The target is a DUF2203 family protein from Actinomycetota.

Target sequence: MDSDPVDRYFSVEQARAALPDIVEQAERLIDLRWRLADAQFDLQHAEAPDSSVPEAKALEARVHDIVEGFTQQGLQVKGVAPLLLDFPAQVEGREGLLCWLEREPDLAYWHPVELGFMGRRPIPD

Starting nanobody, numbered sequentially rather than by an antibody scheme: EVQLVESGGGLVQPGGSLRLSCTTSTSLFIYFVMGWYRQAPGKQRELVASISTNDRKYYADSMKGRFTISRDNARNTVFLEMNNLTTEDTAVYYCNANRDFIPELRSDYWGQGTQVTVSS

Modelled complex:
Amino acid sequence: MDSDPVDRYFSVEQARAALPDIVEQAERLIDLRWRLADAQFDLQHAEAPDSSVPEAKALEARVHDIVEGFTQQGLQVKGVAPLLLDFPAQVEGREGLLCWLEREPDLAYWHPVELGFMGRRPIPD
Amino acid sequence: EVQLVESGGGLVQPGGSLRLSCTTSTSLFIYFVMGWYRQAPGKQRELVASISTNDRKYYADSMKGRFTISRDNARNTVFLEMNNLTTEDTAVYYCNANRDFIPELRSDYWGQGTQVTVSS
């Protein structure tokens, strides 16, 4: 699988400086994700209130908007359950991704593009 | 790749009870809606029970009051307690795990099944 398109590169310092705002939006997405999962569960099993279809669609739209916002900032969204965000970067002279998985307290890991998440390792510093 | 392993099936007399377990090695368990389905010979697979990521539960009408689904996120395990079993409950029982929040990210996994046989 080819790597995702890269709109910009982040330095480690730039990515860490951006992380607090990114985490704030991530927390909103995570809350919406839980609410959407509940709404979808009810719809799948015919125990839903009549208003559940419009509610689920509104929640989907809000999740999609936050994901699009991450992409517009130059991040790659690799998953939303769990939320996995990649910052395109060059690390140790090679193409890489600084990666943040939901609940991680800081931006501490990266991986070479060709190895993917399974190849993640600590950011060298 | 998510692997689901069912256990706890077997032979039981009418009126008896069994507890099924389904365990996965993935740390992604907490993100899955878990379900139990069953299939008797010559019949379509049918939903028995589902449990959401927030521990909300759904049961097919014929199972209400007799079956209880639960999950233990620390052990990556979902359970089905089956009580007051009848011969009509004889089937292969399958564990299902899915993440169905956004269509582009759907995933759906099935176990190999465990046989439950209710007979005198």

Every structure and every change in binding here is a computed prediction, unconfirmed by measurement.

If S52K and R56F were the only differences from the starting design, would binding stay the same?

Prediction: No, it drops sharply. In the binder's CDR2, S52 sits against target F41 and R56 forms a salt bridge with target D42. Lysine may crowd the first site, and phenylalanine cannot supply the charge at the second. The variant has no reliable pose, so both explanations are inferences.

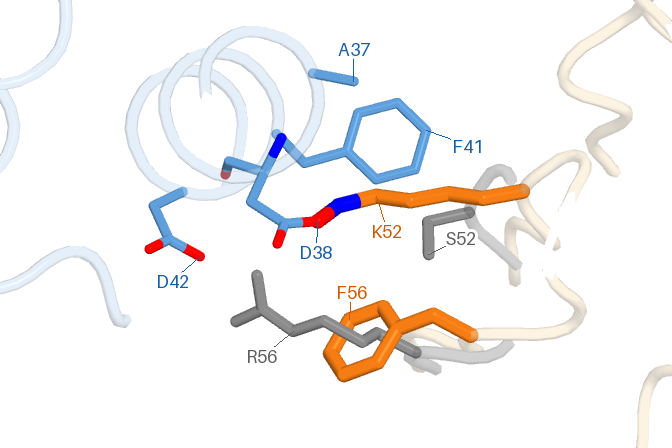
S52K and R56F near target A37, D38, F41 and D42, with old side chains in gray, new ones in orange and target residues in blue. Only one of the repeated predictions is pictured each time, with dashes for its possible hydrogen bonds; some don't hold up in repeat predictions, and the text doesn't count them.

What's the call on R56Y with Y58H: keep, cut or indifferent?

Prediction: Cut; binding is much weaker. The model cannot place this variant with confidence. It gives up R56's positive charge and shrinks the CDR2 ring that lies against target F41, H45 and E47. Either loss could matter.

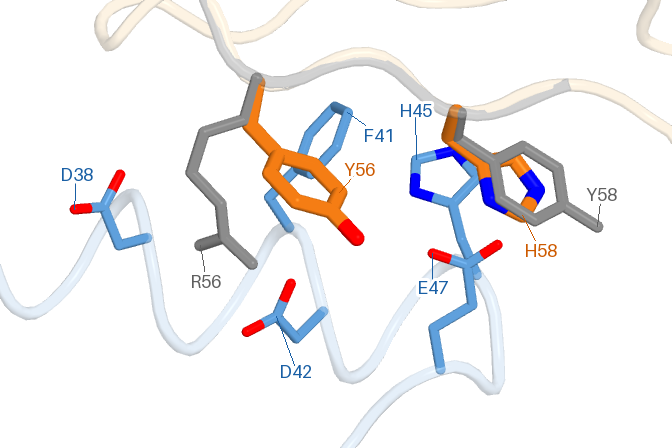
R56Y and Y58H laid onto the earlier design's pose, near target D38, F41, D42, H45 and E47.

If the binder carried V33W and Y58S, would it bind more strongly?

Prediction: No, binding weakens. In CDR1, tryptophan keeps valine's contact with target F41 and reaches Q44. Serine at binder position 58 still touches target F41 and H45 but loses E47. Losing the tyrosine's broad face may cost more than tryptophan adds, or tryptophan may itself be too bulky.

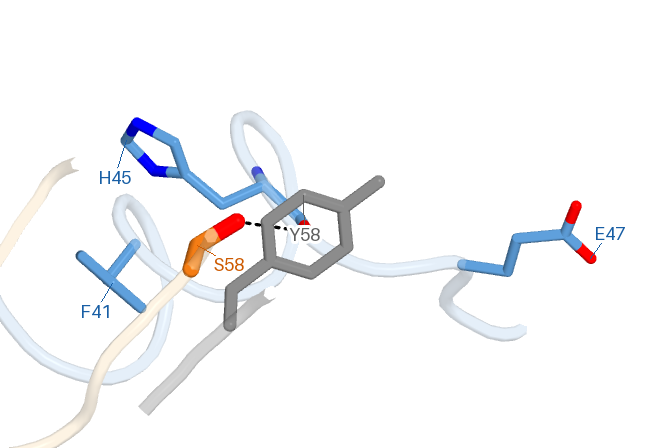
Y58S beside target F41, H45 and E47.

How do Y31L and S50N affect complex formation?

Prediction: It is strongly disfavoured. The binder's Y31, in CDR1, packs against target R33, A81, P82 and E102 and hydrogen-bonds to E102, while S50, in CDR2, touches target F41 and hydrogen-bonds to H45. Leucine lacks both ring and hydroxyl, and asparagine needs more room than serine. With no trustworthy pose, the new contacts are unknown.

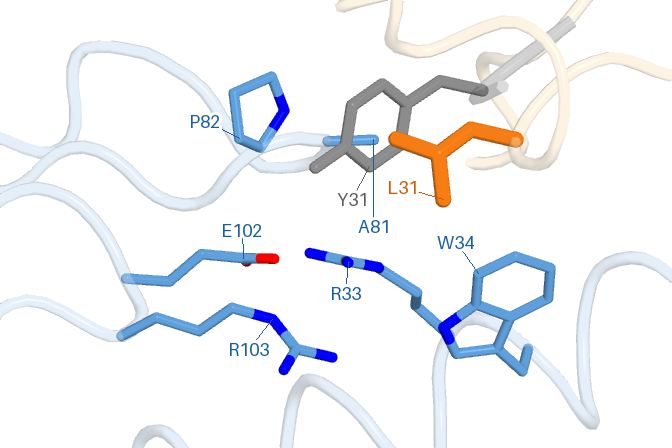
Y31L among target R33, W34, A81, P82, E102 and R103.

Is there any binding penalty from Y31T and S52R?

Prediction: Yes, a large one, and the pose is again uncertain. Threonine is probably too short to cover tyrosine's patch. Arginine at binder position 52 might seem suited to the target's nearby aspartates, but may not fit beside F41.

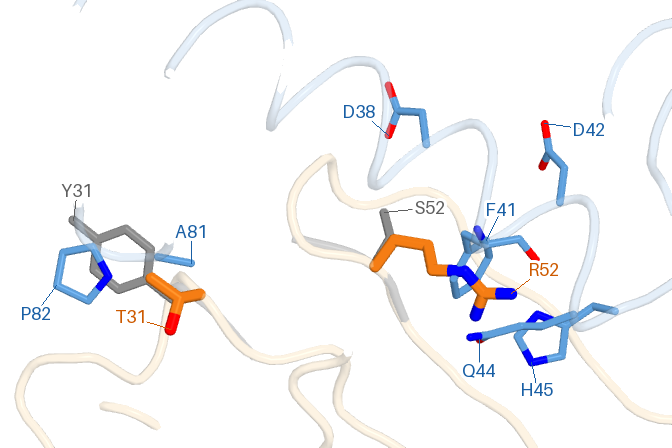
Y31T and S52R laid onto the earlier design's pose, with target D38, F41, D42, Q44, H45, A81 and P82.

Do I30S and Y31L enhance binding?

Prediction: No, they reduce it. Binder I30 only grazes target W34 and R103, and serine still brushes W34. Leucine at 31 holds target A81 and P82 but loses R33 and E102, hydrogen bond included. That shrunken footprint is the likelier cause.

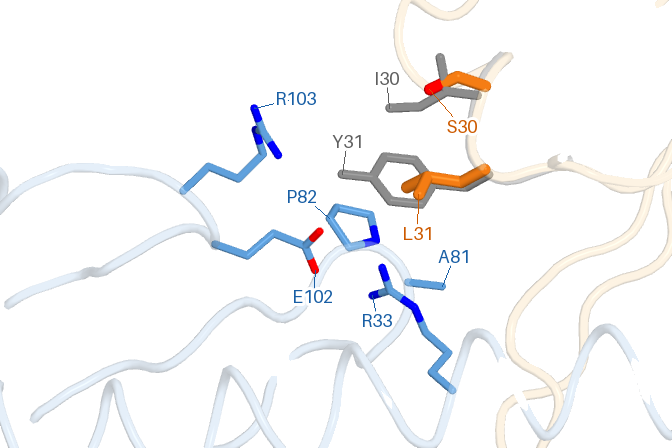
Y31L and I30S near target R33, A81, P82, E102 and R103.

With S50H and S52P as the only changes, would binding stay the same?

Prediction: No, it falls steeply, and no dependable pose emerges. Both binder serines lie against target F41. Histidine adds bulk there, and proline may distort the CDR2 backbone. The starting sequence remains the working design.

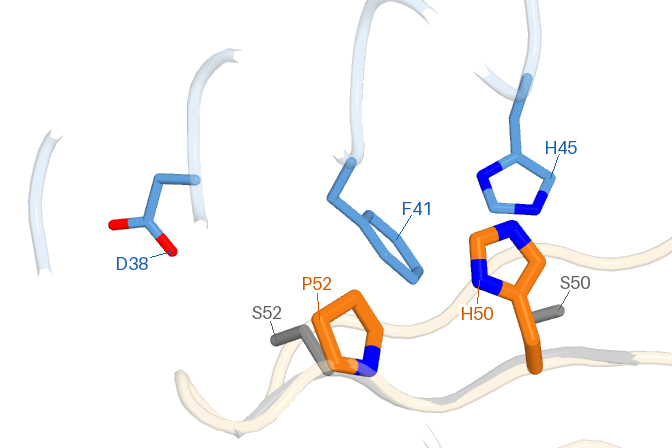
S50H and S52P laid onto the earlier design's pose, near target D38, F41 and H45.

Keep, cut or indifferent on R99Q with D100L?

Prediction: Keep; binding improves, and this becomes the working design. In CDR3, glutamine preserves arginine's hydrogen bond to the backbone of target A81, which needs no charge. Aspartate at 100 hardly meets target Q40 and Q44, whereas leucine packs against Q44, plausibly using the nonpolar stretch of that side chain.

Elsewhere, binder R56 gains contact with target F41, and binder F101 with target V80. Binder Y31 loses its R33 contact and E102 hydrogen bond, and binder S50 loses its bond to H45. Neither mutation can be credited alone.

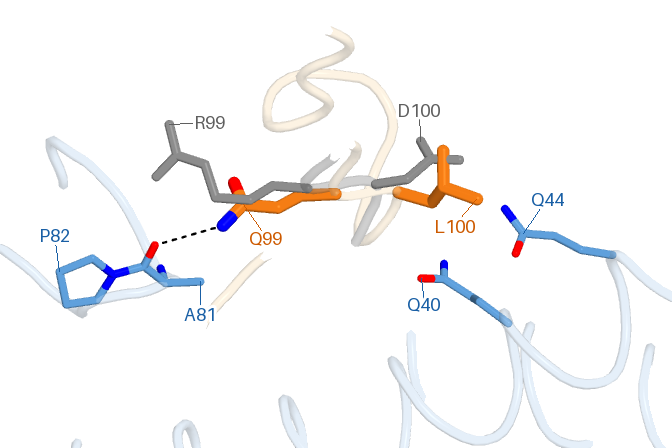
D100L and R99Q beside target Q40, Q44, A81 and P82.

Would adding I102L and L105F make binding stronger?

Prediction: Yes, it strengthens, and both CDR3 mutations join the working design. Leucine at 102 retains isoleucine's contacts with target E60 and V63 and adds H64. At 105, leucine packs only against target V80, while phenylalanine also reaches V67, V77 and G79. Together they appear to fill a largely hydrophobic patch between helix and strand more completely. Binder Y31 also regains target R33 and its E102 hydrogen bond, though binder F101 loses target L36.

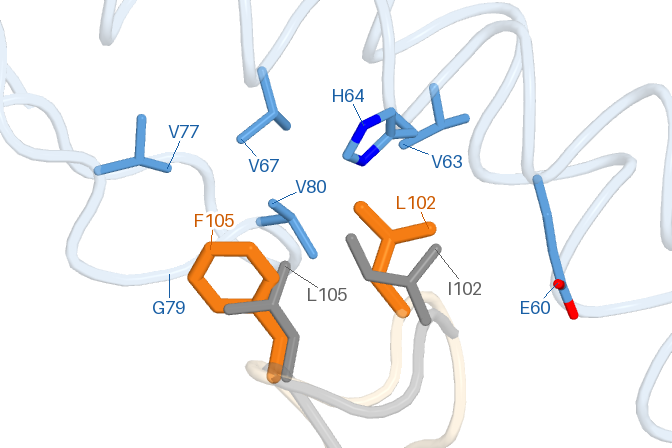
L105F and I102L against target E60, V63, H64, V67, V77, G79 and V80.

What do S50W and T53Y do to complex formation?

Prediction: It is disfavoured. Tryptophan keeps serine's contact with target F41 and adds Q44. Tyrosine, replacing a CDR2 threonine that skims target A37, packs against W34 and A37. However, binder N98 loses its hydrogen bond to target Q44. The big rings may gain surface at the expense of fit.

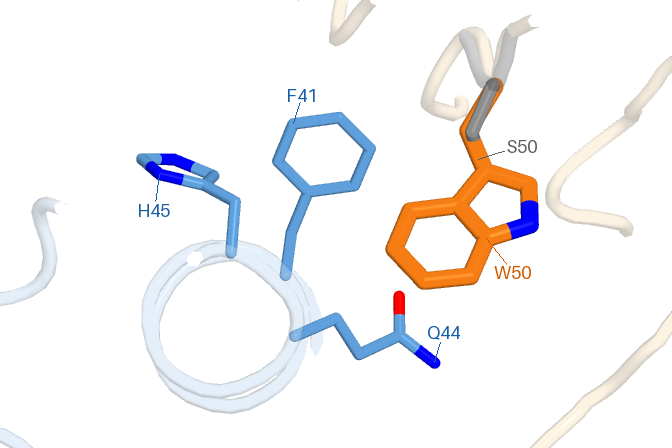
S50W near target F41, Q44 and H45.

Do V33T and F101V carry a binding penalty?

Prediction: No, and no real bonus either, so the working design stands. Threonine, shaped much like valine, still touches target F41. Valine at CDR3 position 101 loses target A37 and A81 but keeps R33, V80 and the backbone hydrogen bond to Q40. Those surviving contacts may be enough.

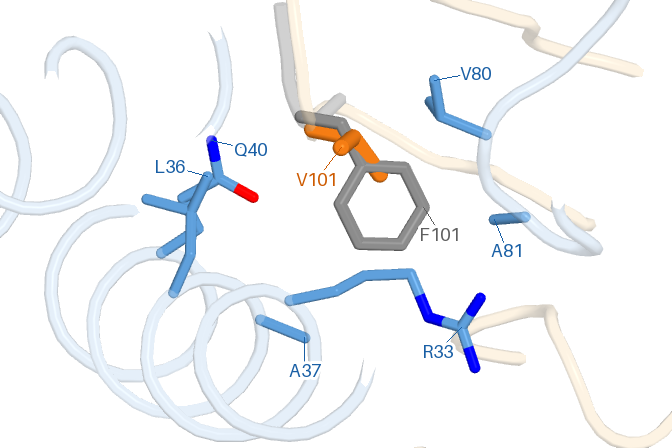
F101V among target R33, L36, A37, Q40, V80 and A81.

Does the variant with N54R and F101V enhance binding?

Prediction: No, binding is essentially unaltered, and neither mutation is kept. In CDR2, N54 only brushes target D38, while arginine forms a salt bridge with it and packs against W34. But binder R56 loses its hydrogen bond to D38's backbone, and binder N98 its bond to Q44. Valine again gives up target A37 and A81. These and other shifts may simply cancel.

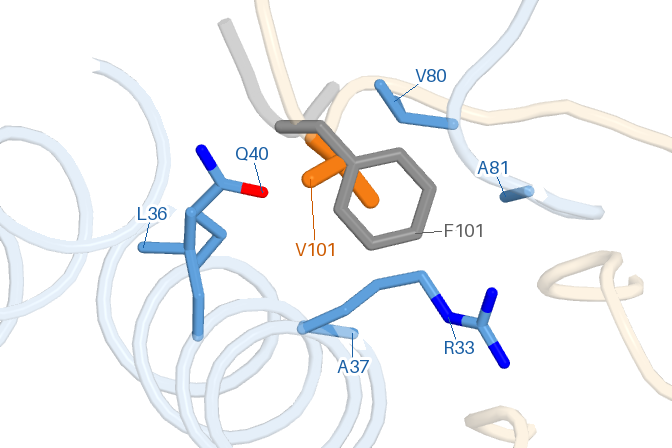
F101V with target R33, L36, A37, Q40, V80 and A81.

If S52D and L102W were the only differences from the working design, would binding hold steady?

Prediction: No, it decreases greatly. Aspartate still touches target F41 but brings a negative charge close to target D38, which probably repels it. Tryptophan keeps target V63 and H64 but loses E60. The binder's CDR3 also sheds contacts from N98, L100 and F101, hinting that the larger ring unsettles the loop.

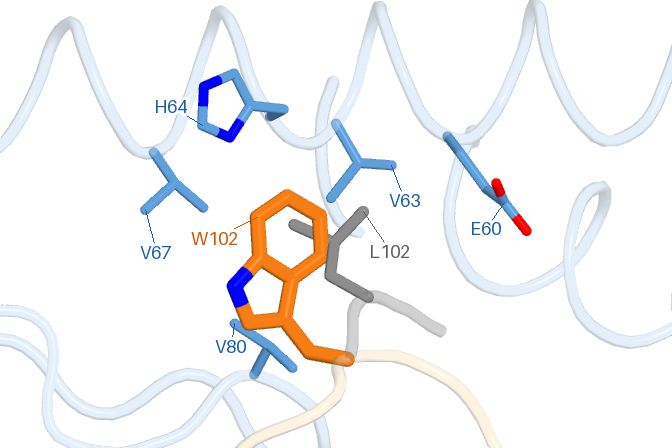
L102W beside target E60, V63, H64, V67 and V80.

What's the call on Y31F with F101V?

Prediction: Indifferent; binding is about flat, so the working design stays. Phenylalanine loses the hydrogen bond to target E102 but keeps R33, A81 and P82 and adds W34. Valine makes the same reduced contacts as before. Set against the leucine and threonine variants, this suggests that binder position 31 depends more on its ring than its hydroxyl.

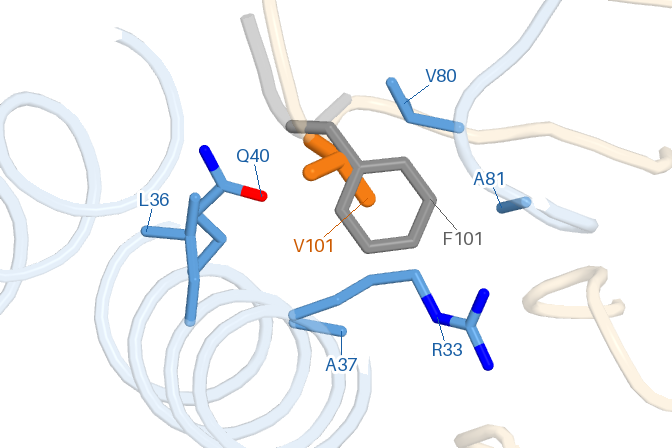
F101V near target R33, L36, A37, Q40, V80 and A81.

If the binder carried Y31F and K57P, would binding get stronger?

Prediction: No, it stays about the same, and the pair is not adopted. Phenylalanine again trades the bond to target E102 for contact with W34. At CDR2 position 57, lysine and proline alike scarcely reach target F41. Binder S50 and R56 stop packing against F41, at no evident overall cost.

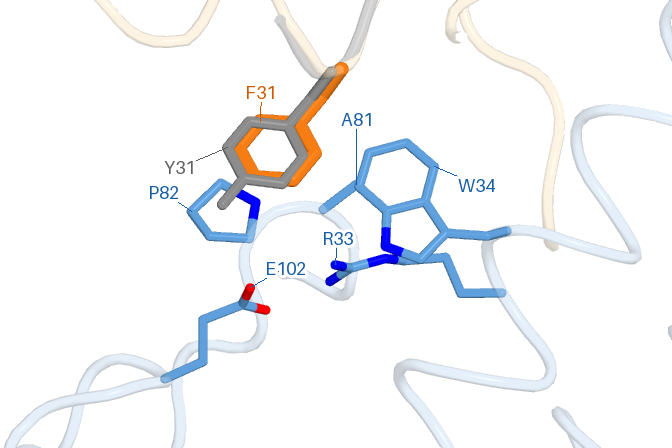
Y31F among target R33, W34, A81, P82 and E102.

The best design overall carries R99Q, D100L, I102L and L105F. It has a confidently modelled interface and is predicted to bind far better than the start.

Final sequence: EVQLVESGGGLVQPGGSLRLSCTTSTSLFIYFVMGWYRQAPGKQRELVASISTNDRKYYADSMKGRFTISRDNARNTVFLEMNNLTTEDTAVYYCNANQLFLPEFRSDYWGQGTQVTVSS

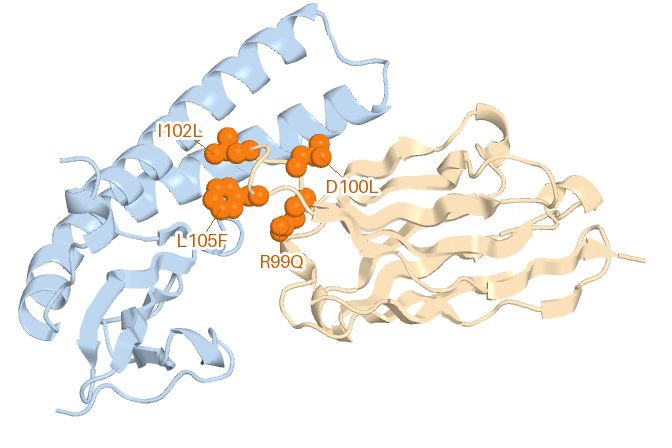
The final complex, with the target in pale blue, the binder in pale orange and side chains that differ from the start as orange spheres.

For this target, the predictions favour a CDR3 with hydrophobic side chains of the right size: L100 against target Q40 and Q44, L102 against E60, V63 and H64, and F105 across V67, V77, G79 and V80. Binder N98, Q99 and the backbone of residue 101 supply hydrogen bonds, and 101 accepts phenylalanine or valine. In CDR1, they favour an aromatic ring at 31 over target R33, A81 and P82.

Around target F41, they favour small binder residues at 33, 50 and 52, tyrosine at 58, and arginine at 56 to pair with target D38 and D42. They argue against bulk at 33, 50 or 52, charge or proline at 52, removing the ring at 31 or the charge at 56, and tryptophan at 102. Because every variant pairs two mutations, these preferences for individual positions remain inferences.